# Shaping a minibinder against a cyanobacterial hydrogenase maturation protease

The surface this minibinder covered was a mix of helix and loop, with aromatic and aliphatic side chains lying near polar and acidic ones. It belonged to a hydrogenase maturation protease from Cyanophyceae.

Target sequence: MSAAAAAPGKGAGEGALLIGIGNPLRGDDGVGWHLVAGLGLQCHQLTPELAETVAAAERLLVVDAWLAPAGCGPLLRTVVPARGWQGDSHRIDPGELLAMASFLFGRQAPAHELLVPAFDFSCGERFSPRLQRLLPQAQRLLRGWLEGPVPVGPCMS

Starting binder, 66 residues: DDRRKIMVDQFLKIFRRASKKKFKKMSKDEAEEYAKNFKNGDFGLFDEETYEALYDVLKEIIKELF

Folding the sequences together gives this model.
Amino acid sequence: MSAAAAAPGKGAGEGALLIGIGNPLRGDDGVGWHLVAGLGLQCHQLTPELAETVAAAERLLVVDAWLAPAGCGPLLRTVVPARGWQGDSHRIDPGELLAMASFLFGRQAPAHELLVPAFDFSCGERFSPRLQRLLPQAQRLLRGWLEGPVPVGPCMS
Amino acid sequence: DDRRKIMVDQFLKIFRRASKKKFKKMSKDEAEEYAKNFKNGDFGLFDEETYEALYDVLKEIIKELF
């Protein structure tokens, strides 16, 4: 099944596309999946089938669980398109997906990852207490990305 | 391995669909030039076998459409 239709305000070329990755039945691994609920696409993993949808978007955010270094909070970082698809596994990363979209459709939109520290991957739908404490920060980063940089208004410029 | 082949097959299916849409907007000469440039291109995304399969798809589309 192809991804949902683009948001109404941007026609078929949907302005912002969010993709949340993870397994909602594996504890903290579900954080990306859950954070985009109602806002974007929810997937267990990225696949080549997403390339057309990604190519049609003006901006991309991929939200995923992250085995972060100790003390790190959620991280928003730029996705660099991959130089090649090595094919070492049955999944692809956001950089490879961007490269596929460019190869197939000639477009490469600005893309970011929101990486959310994850700690407990046990069977279940609940987030660990440590992840729960970080969720407000992850949500603020997601909202900030979605709304874009706040322009300096005429009164302030 | 078998999982890589599954992903490559998915990609080839998408590639065929995308290329067919593109070629429908072209003349035969334009499509043949595109395929020629594709064969001579240097895109390190794939191994040689996969790249040859992609090229074969383009040739099949040209035969189908023109």

On the target, the helices presented Pro48, Glu49 and Glu52, along with a hydrophobic stretch of Met100, Phe103, Leu104 and Phe105. A loop contributed Trp85, Gln86, Gly87, His90 and Ile92. The binder laid its first helix across this site, with further contacts from its other helices and the loop between them.

Every structure and binding effect described here was computed, and none was measured. Each variant was built on the working design, the best one so far, and compared with it. Swaps always refer to binder positions.

1. Q10L left predicted binding about the same. The binder's Gln10, in the first helix, had only grazed the target's Pro48 and Glu49, and leucine settled against Glu49. A hydrocarbon side chain has little to offer a carboxylate, which may be why the closer contact brought no benefit. The working design kept glutamine.

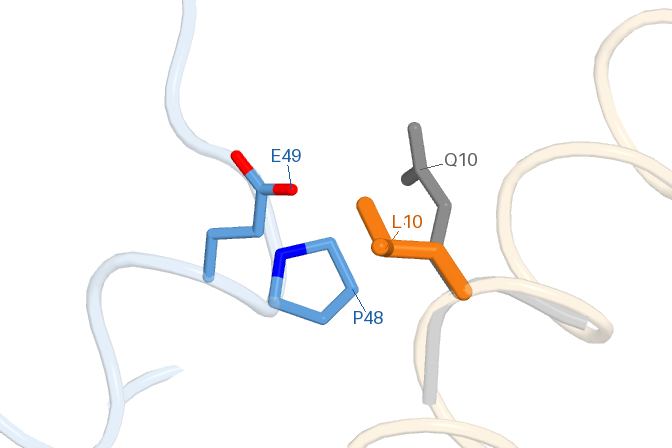
Q10L beside the target's Pro48 and Glu49, with the old side chain gray, the new one orange and target residues blue. Dashes in these pictures mark polar contacts in a single prediction; the text counts only contacts that most of the models share.

2. F15Y/R17Q/F38I made no appreciable difference to predicted binding. In the first helix, Tyr15 kept the phenylalanine's contacts with the target's Phe103 and Leu104, as a similar ring might, and neither residue at position 17 touched the target consistently. In the second helix, Ile38 lost the contact with Phe103. The set was tolerated but not adopted.

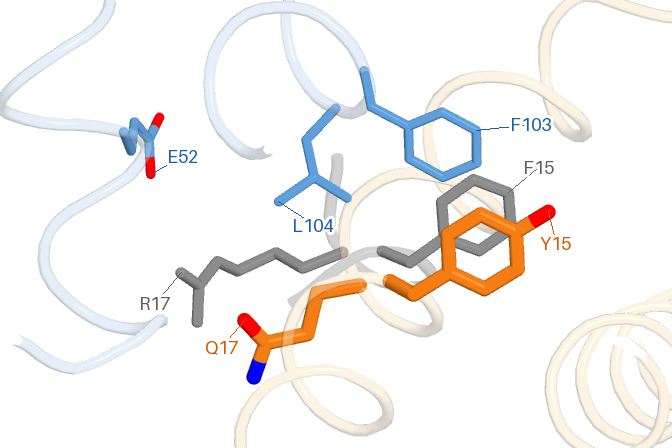
F15Y and R17Q with the target's Glu52, Phe103 and Leu104.

3. M7H/I14L/T50V was expected to be a stronger binder. His7 retained methionine's contacts with the target's Pro48 and Trp85 and added Thr47 and Ile92, a partly polar setting that could suit an imidazole ring. Position 14 shifted from the target's Pro48 and Glu49 to Leu104, a natural partner for leucine, while Val50 in the third helix just brushed Gln86 and Gly87.

Hydrogen bonds also appeared from the binder's Arg4 to the target's Gly87 backbone, from Gln10 to Glu49, and from the Asp47 backbone to Gln86, although the binder's Ala18 lost contact with Phe105. No single swap could be credited, and all three entered the working design.

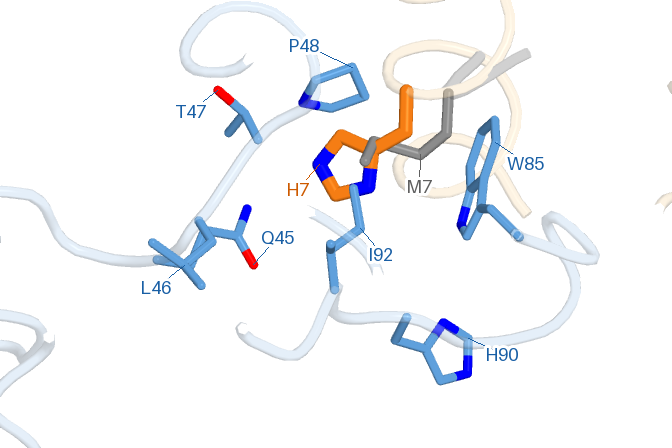
M7H among the target's Thr47, Pro48, Trp85, His90 and Ile92.

4. Q10H brought a large predicted loss. The binder's Gln10 now lay against the target's Pro48 and Glu49 and hydrogen-bonded to the latter, whereas the histidine variant could not be placed reliably on the target. A rigid ring may have fitted this edge poorly, but that remained a guess. Glutamine stayed.

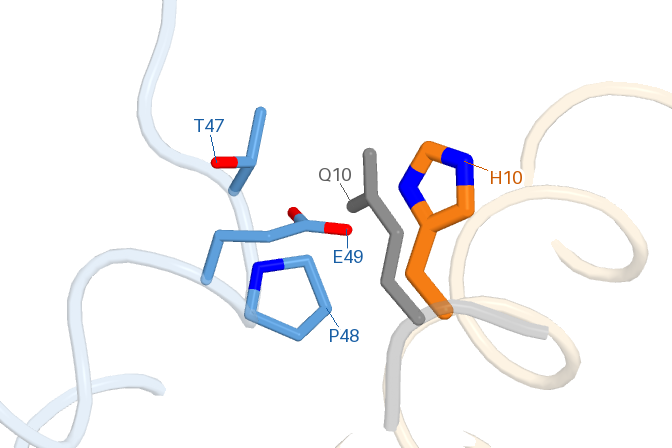
Q10H near the target's Thr47, Pro48 and Glu49.

5. F43N was predicted to stabilize the complex. This binder loop position had touched the target's Phe103 in the starting design, but by now neither phenylalanine nor asparagine made a lasting contact, so the contacts did not explain the gain. Asparagine may simply have suited the loop's shape or exposure better. It joined the working design.

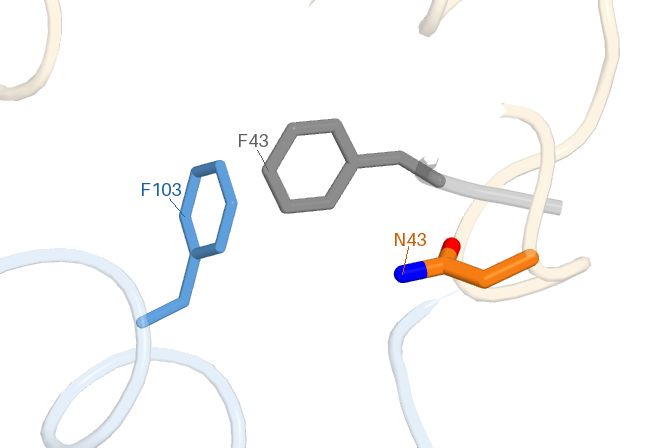
F43N with the target's Phe103.

6. L14R was expected to be a much weaker binder. The binder's Leu14 had rested on the target's Leu104, and with arginine no dependable bound arrangement emerged. Although the target's Glu49 and Glu52 were nearby, putting a charge in place of a hydrophobic contact probably cost more than they could repay. Leucine was retained.

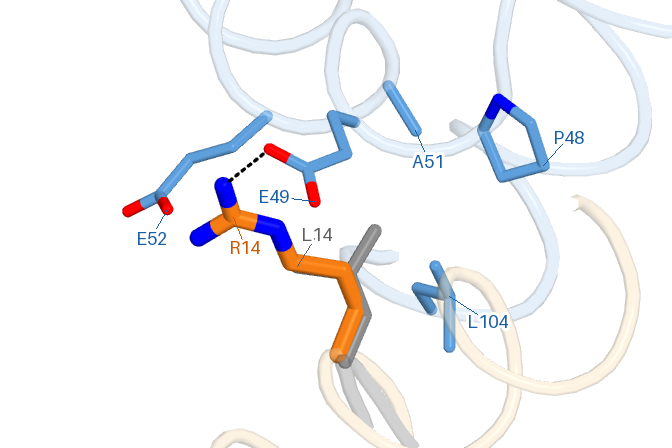
L14R amid the target's Pro48, Glu49, Glu52 and Leu104.

7. L54Y was predicted to destabilize the complex severely. Leu54 reached from the binder's third helix to the target's Phe103, while the tyrosine variant had no trustworthy placement. The larger ring and its hydroxyl may have crowded the space where the binder's helices met the target. The swap was dropped.

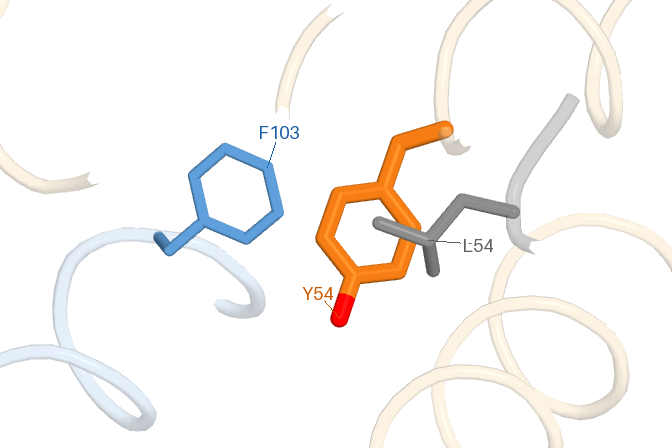
L54Y next to the target's Phe103.

8. D1L/L54Y was also a large predicted loss. Asp1, at the binder's tip, had touched and hydrogen-bonded to the target's His90, which a leucine side chain could not do in the same way. Again the binding geometry was uncertain. Since L54Y alone had done similar damage, this said little about position 1, and neither swap was kept.

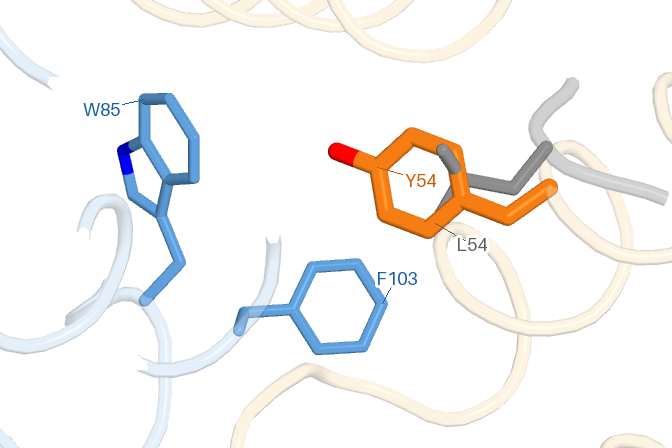
L54Y with the target's Trp85 and Phe103.

9. L14K/R17S/D47E was expected to bind far more weakly. In the working design, Leu14 met the target's Leu104, Arg17 formed a salt bridge with Glu52, and the backbone of the binder's Asp47 bonded to Gln86. The variant yielded no reliable complex to compare. Lysine echoed the earlier arginine at position 14, though serine's inability to form a salt bridge could also have mattered. The set was discarded.

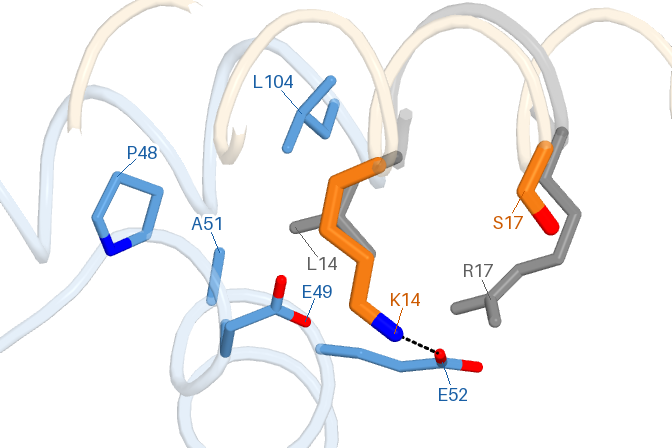
L14K and R17S near the target's Glu49, Glu52 and Leu104.

10. F11L/F38Y produced a predicted loss. Phe11, in the middle of the binder's first helix, had spanned the target's Pro48, Trp85, Met100, Phe103 and Leu104, but leucine reached only Trp85 and Leu104. Tyr38 still met Phe103. The binder's Leu45 and Phe46 picked up hydrophobic contacts, while hydrogen bonds to the target's Gln86, Gly87 and His90 disappeared. An underfilled space at position 11 seemed the likeliest cause, though it was not isolated. Both phenylalanines stayed.

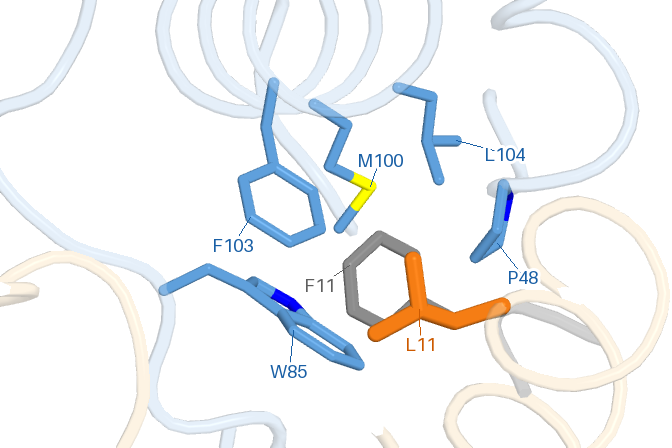
F11L surrounded by the target's Pro48, Trp85, Met100, Phe103 and Leu104.

11. R3S/H7A/Q10E was predicted to destabilize the complex greatly. Ser3 still touched the target's His90 but lacked arginine's hydrogen bond to Gln45. Ala7 kept Trp85 while losing Pro48 and Ile92, and Glu10 only skimmed Thr47 and Pro48. Hydrogen bonds from the binder's Asp1 and Gly44 went too. Reduced packing and an acid near the target's Glu49 were both plausible causes, and the working design was unchanged.

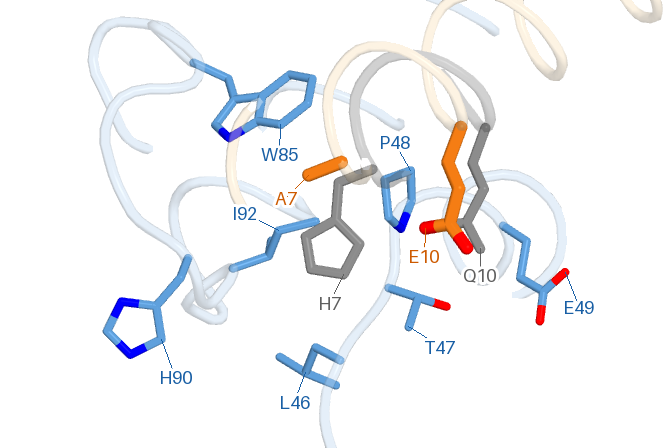
H7A and Q10E with the target's Thr47, Pro48, Glu49, Trp85 and Ile92.

12. F15L/F38I was expected to be a weaker binder. Leu15 held on to the target's Leu104 but no longer reached Phe103, which Ile38 did touch this time. The binder also lost hydrogen bonds from Asp1 and Asp47. F38I had been tolerated alongside Tyr15 in variant 2, so the missing ring at position 15 was the stronger suspect, although the background had since changed. Neither swap was adopted.

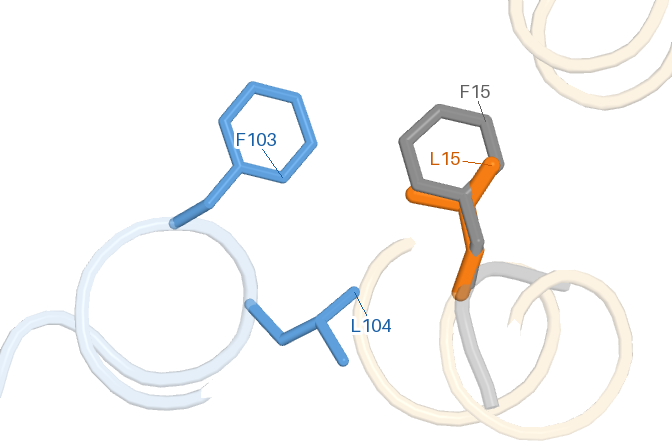
F15L against the target's Phe103 and Leu104.

13. R3Y/L14H/L45M gave a steep predicted loss. The binder's Arg3 had engaged the target's Gln45 and His90, Leu14 had met Leu104, and the Leu45 backbone had hydrogen-bonded to Trp85 and Gln86. No convincing bound model remained. Another polar residue at position 14 fitted the earlier pattern, but the swaps could not be separated, and all were set aside.

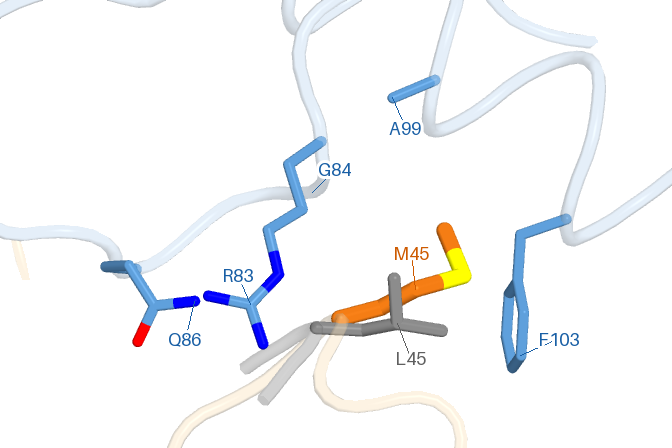
L45M near the target's Arg83, Gly84, Gln86, Ala99 and Phe103.

14. D1N/H7Q/F11L was expected to be a far weaker binder. Asn1 gave up the target's His90 for a glancing contact with Asp88, Gln7 lost Pro48, and Leu11 again reached only Trp85 and Leu104. The binder's Gly44 and Leu45 lost their backbone bonds to Gln86, and new contacts from Arg4 and Leu45 apparently did not compensate. Removing both rings may have loosened the helix's fit around the target's Pro48. The working design stood.

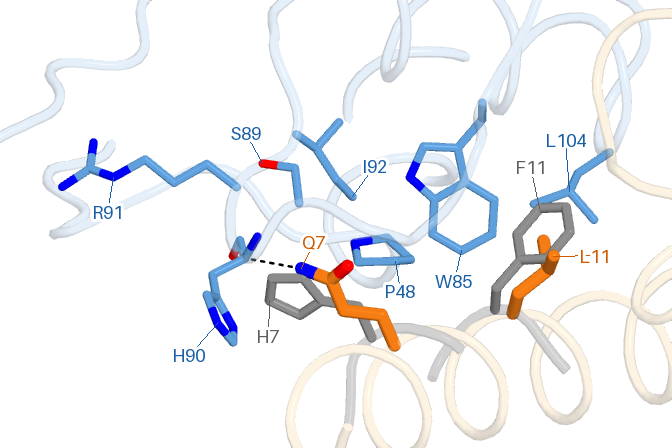
H7Q and F11L with the target's Pro48, Trp85, His90, Ile92 and Leu104.

15. V8I was essentially neutral for predicted binding. Both side chains lay against the target's Trp85 from the first helix, and the binder's Arg3 gained some packing with Gln45. There seemed to be room for the extra carbon but no reward for it, so valine stayed.

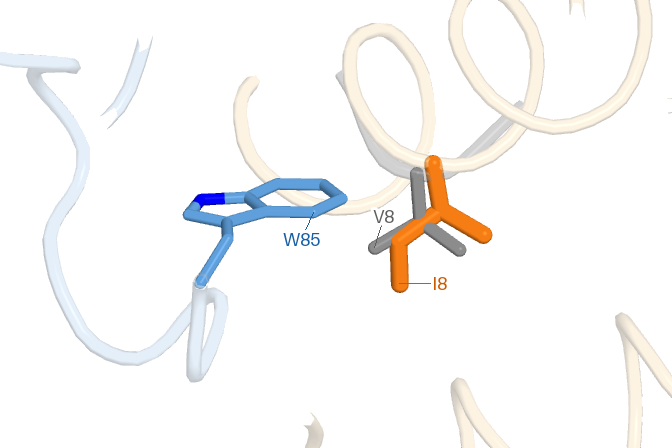
V8I beside the target's Trp85.

16. Q10R led to a large predicted loss. Arginine kept the contacts with the target's Pro48 and Glu49 and even formed a salt bridge with Glu49. However, the binder's Leu14 moved from Leu104 to Pro48, while Leu45 gained a contact with Phe103. The long side chain may have pushed the helix out of its preferred seat, a reminder that a new salt bridge need not improve a design. Glutamine was retained.

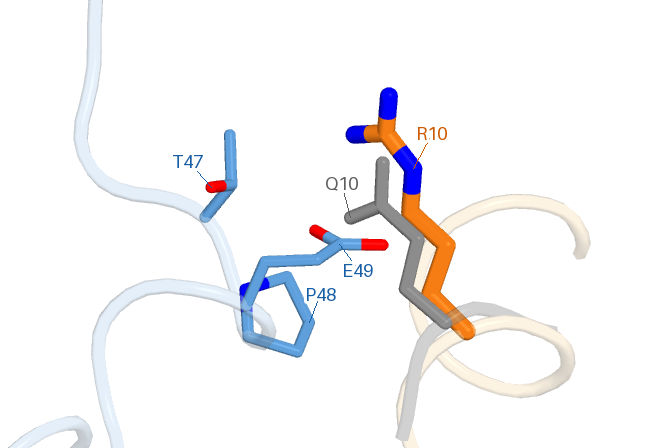
Q10R with the target's Thr47, Pro48 and Glu49.

17. R3Y/F38L/F46L was predicted to destabilize the complex. Tyr3 kept the target's His90 but not the hydrogen bond to Gln45, and the binder's Asp1 lost its bond to His90. Leu38 and the loop's Leu46 both still touched Phe103. Smaller side chains may have enclosed that ring less snugly, though the contacts did not single out a cause. The swaps were not kept.

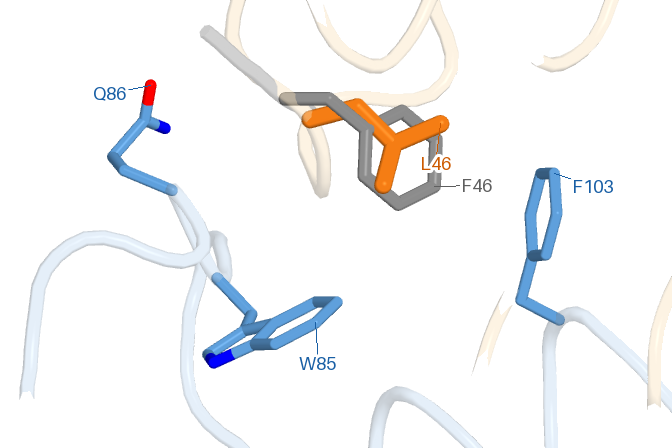
F46L near the target's Trp85, Gln86 and Phe103.

18. R3I/A18V delivered a predicted gain. Ile3 stayed against the target's His90 without arginine's hydrogen bond to Gln45, suggesting that this bond was dispensable. At the other end of the helix, Ala18 had scarcely reached the target's Leu104, whereas the larger valine packed against Phe105. Extending the hydrophobic contact was a reasonable explanation, but either swap could have contributed. Both were carried forward.

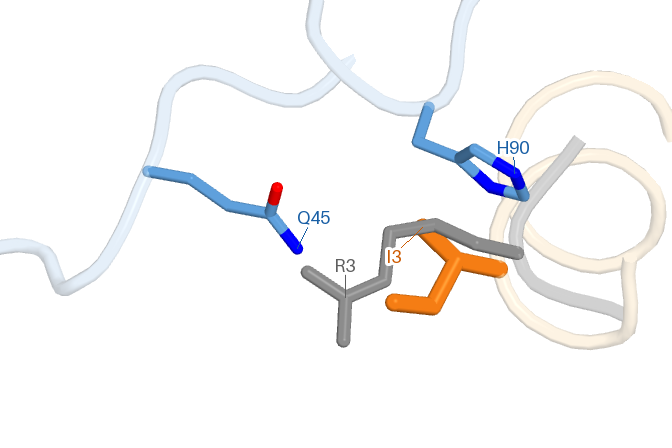
R3I with the target's Gln45 and His90.

The best design overall was variant 18, which carried R3I/M7H/I14L/A18V/F43N/T50V. It was expected to be a much stronger binder than the start, and its interface was modelled with confidence.

Final binder: DDIRKIHVDQFLKLFRRVSKKKFKKMSKDEAEEYAKNFKNGDNGLFDEEVYEALYDVLKEIIKELF

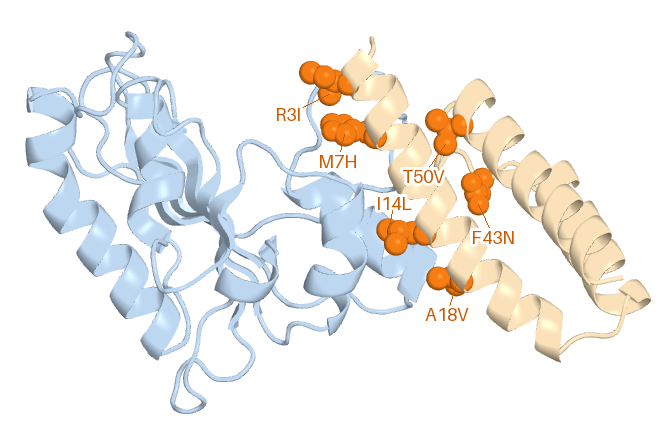
The whole final complex, with the target pale blue, the binder pale orange and side chains that differ from the start as orange spheres.

For this target, the predictions favor a helix with a hydrophobic face running from the target's Trp85 across Phe103 and Leu104 to Phe105. On the binder, that means phenylalanine at 11, an aromatic ring at 15, and aliphatic residues at 8, 14 and 18, with Phe38, Phe46 and Leu54 closing around the target's Phe103. His7 against the target's Pro48, Trp85 and Ile92, and Ile3 against His90, complete the packing. Much of this evidence came from combined swaps, so individual preferences are tentative.

At the edges, the favored design keeps a neutral, flexible Gln10, pairs Arg17 with the target's Glu52, and bonds Arg4 to the Gly87 backbone. Its loop carries asparagine at 43 and uses the backbone of Gly44, Leu45 and Asp47 to hold the target's Trp85 and Gln86. The predictions argue against charged or polar residues at binder position 14, histidine or arginine at 10, tyrosine at 54, and, less directly, smaller side chains at 7, 11 and 15.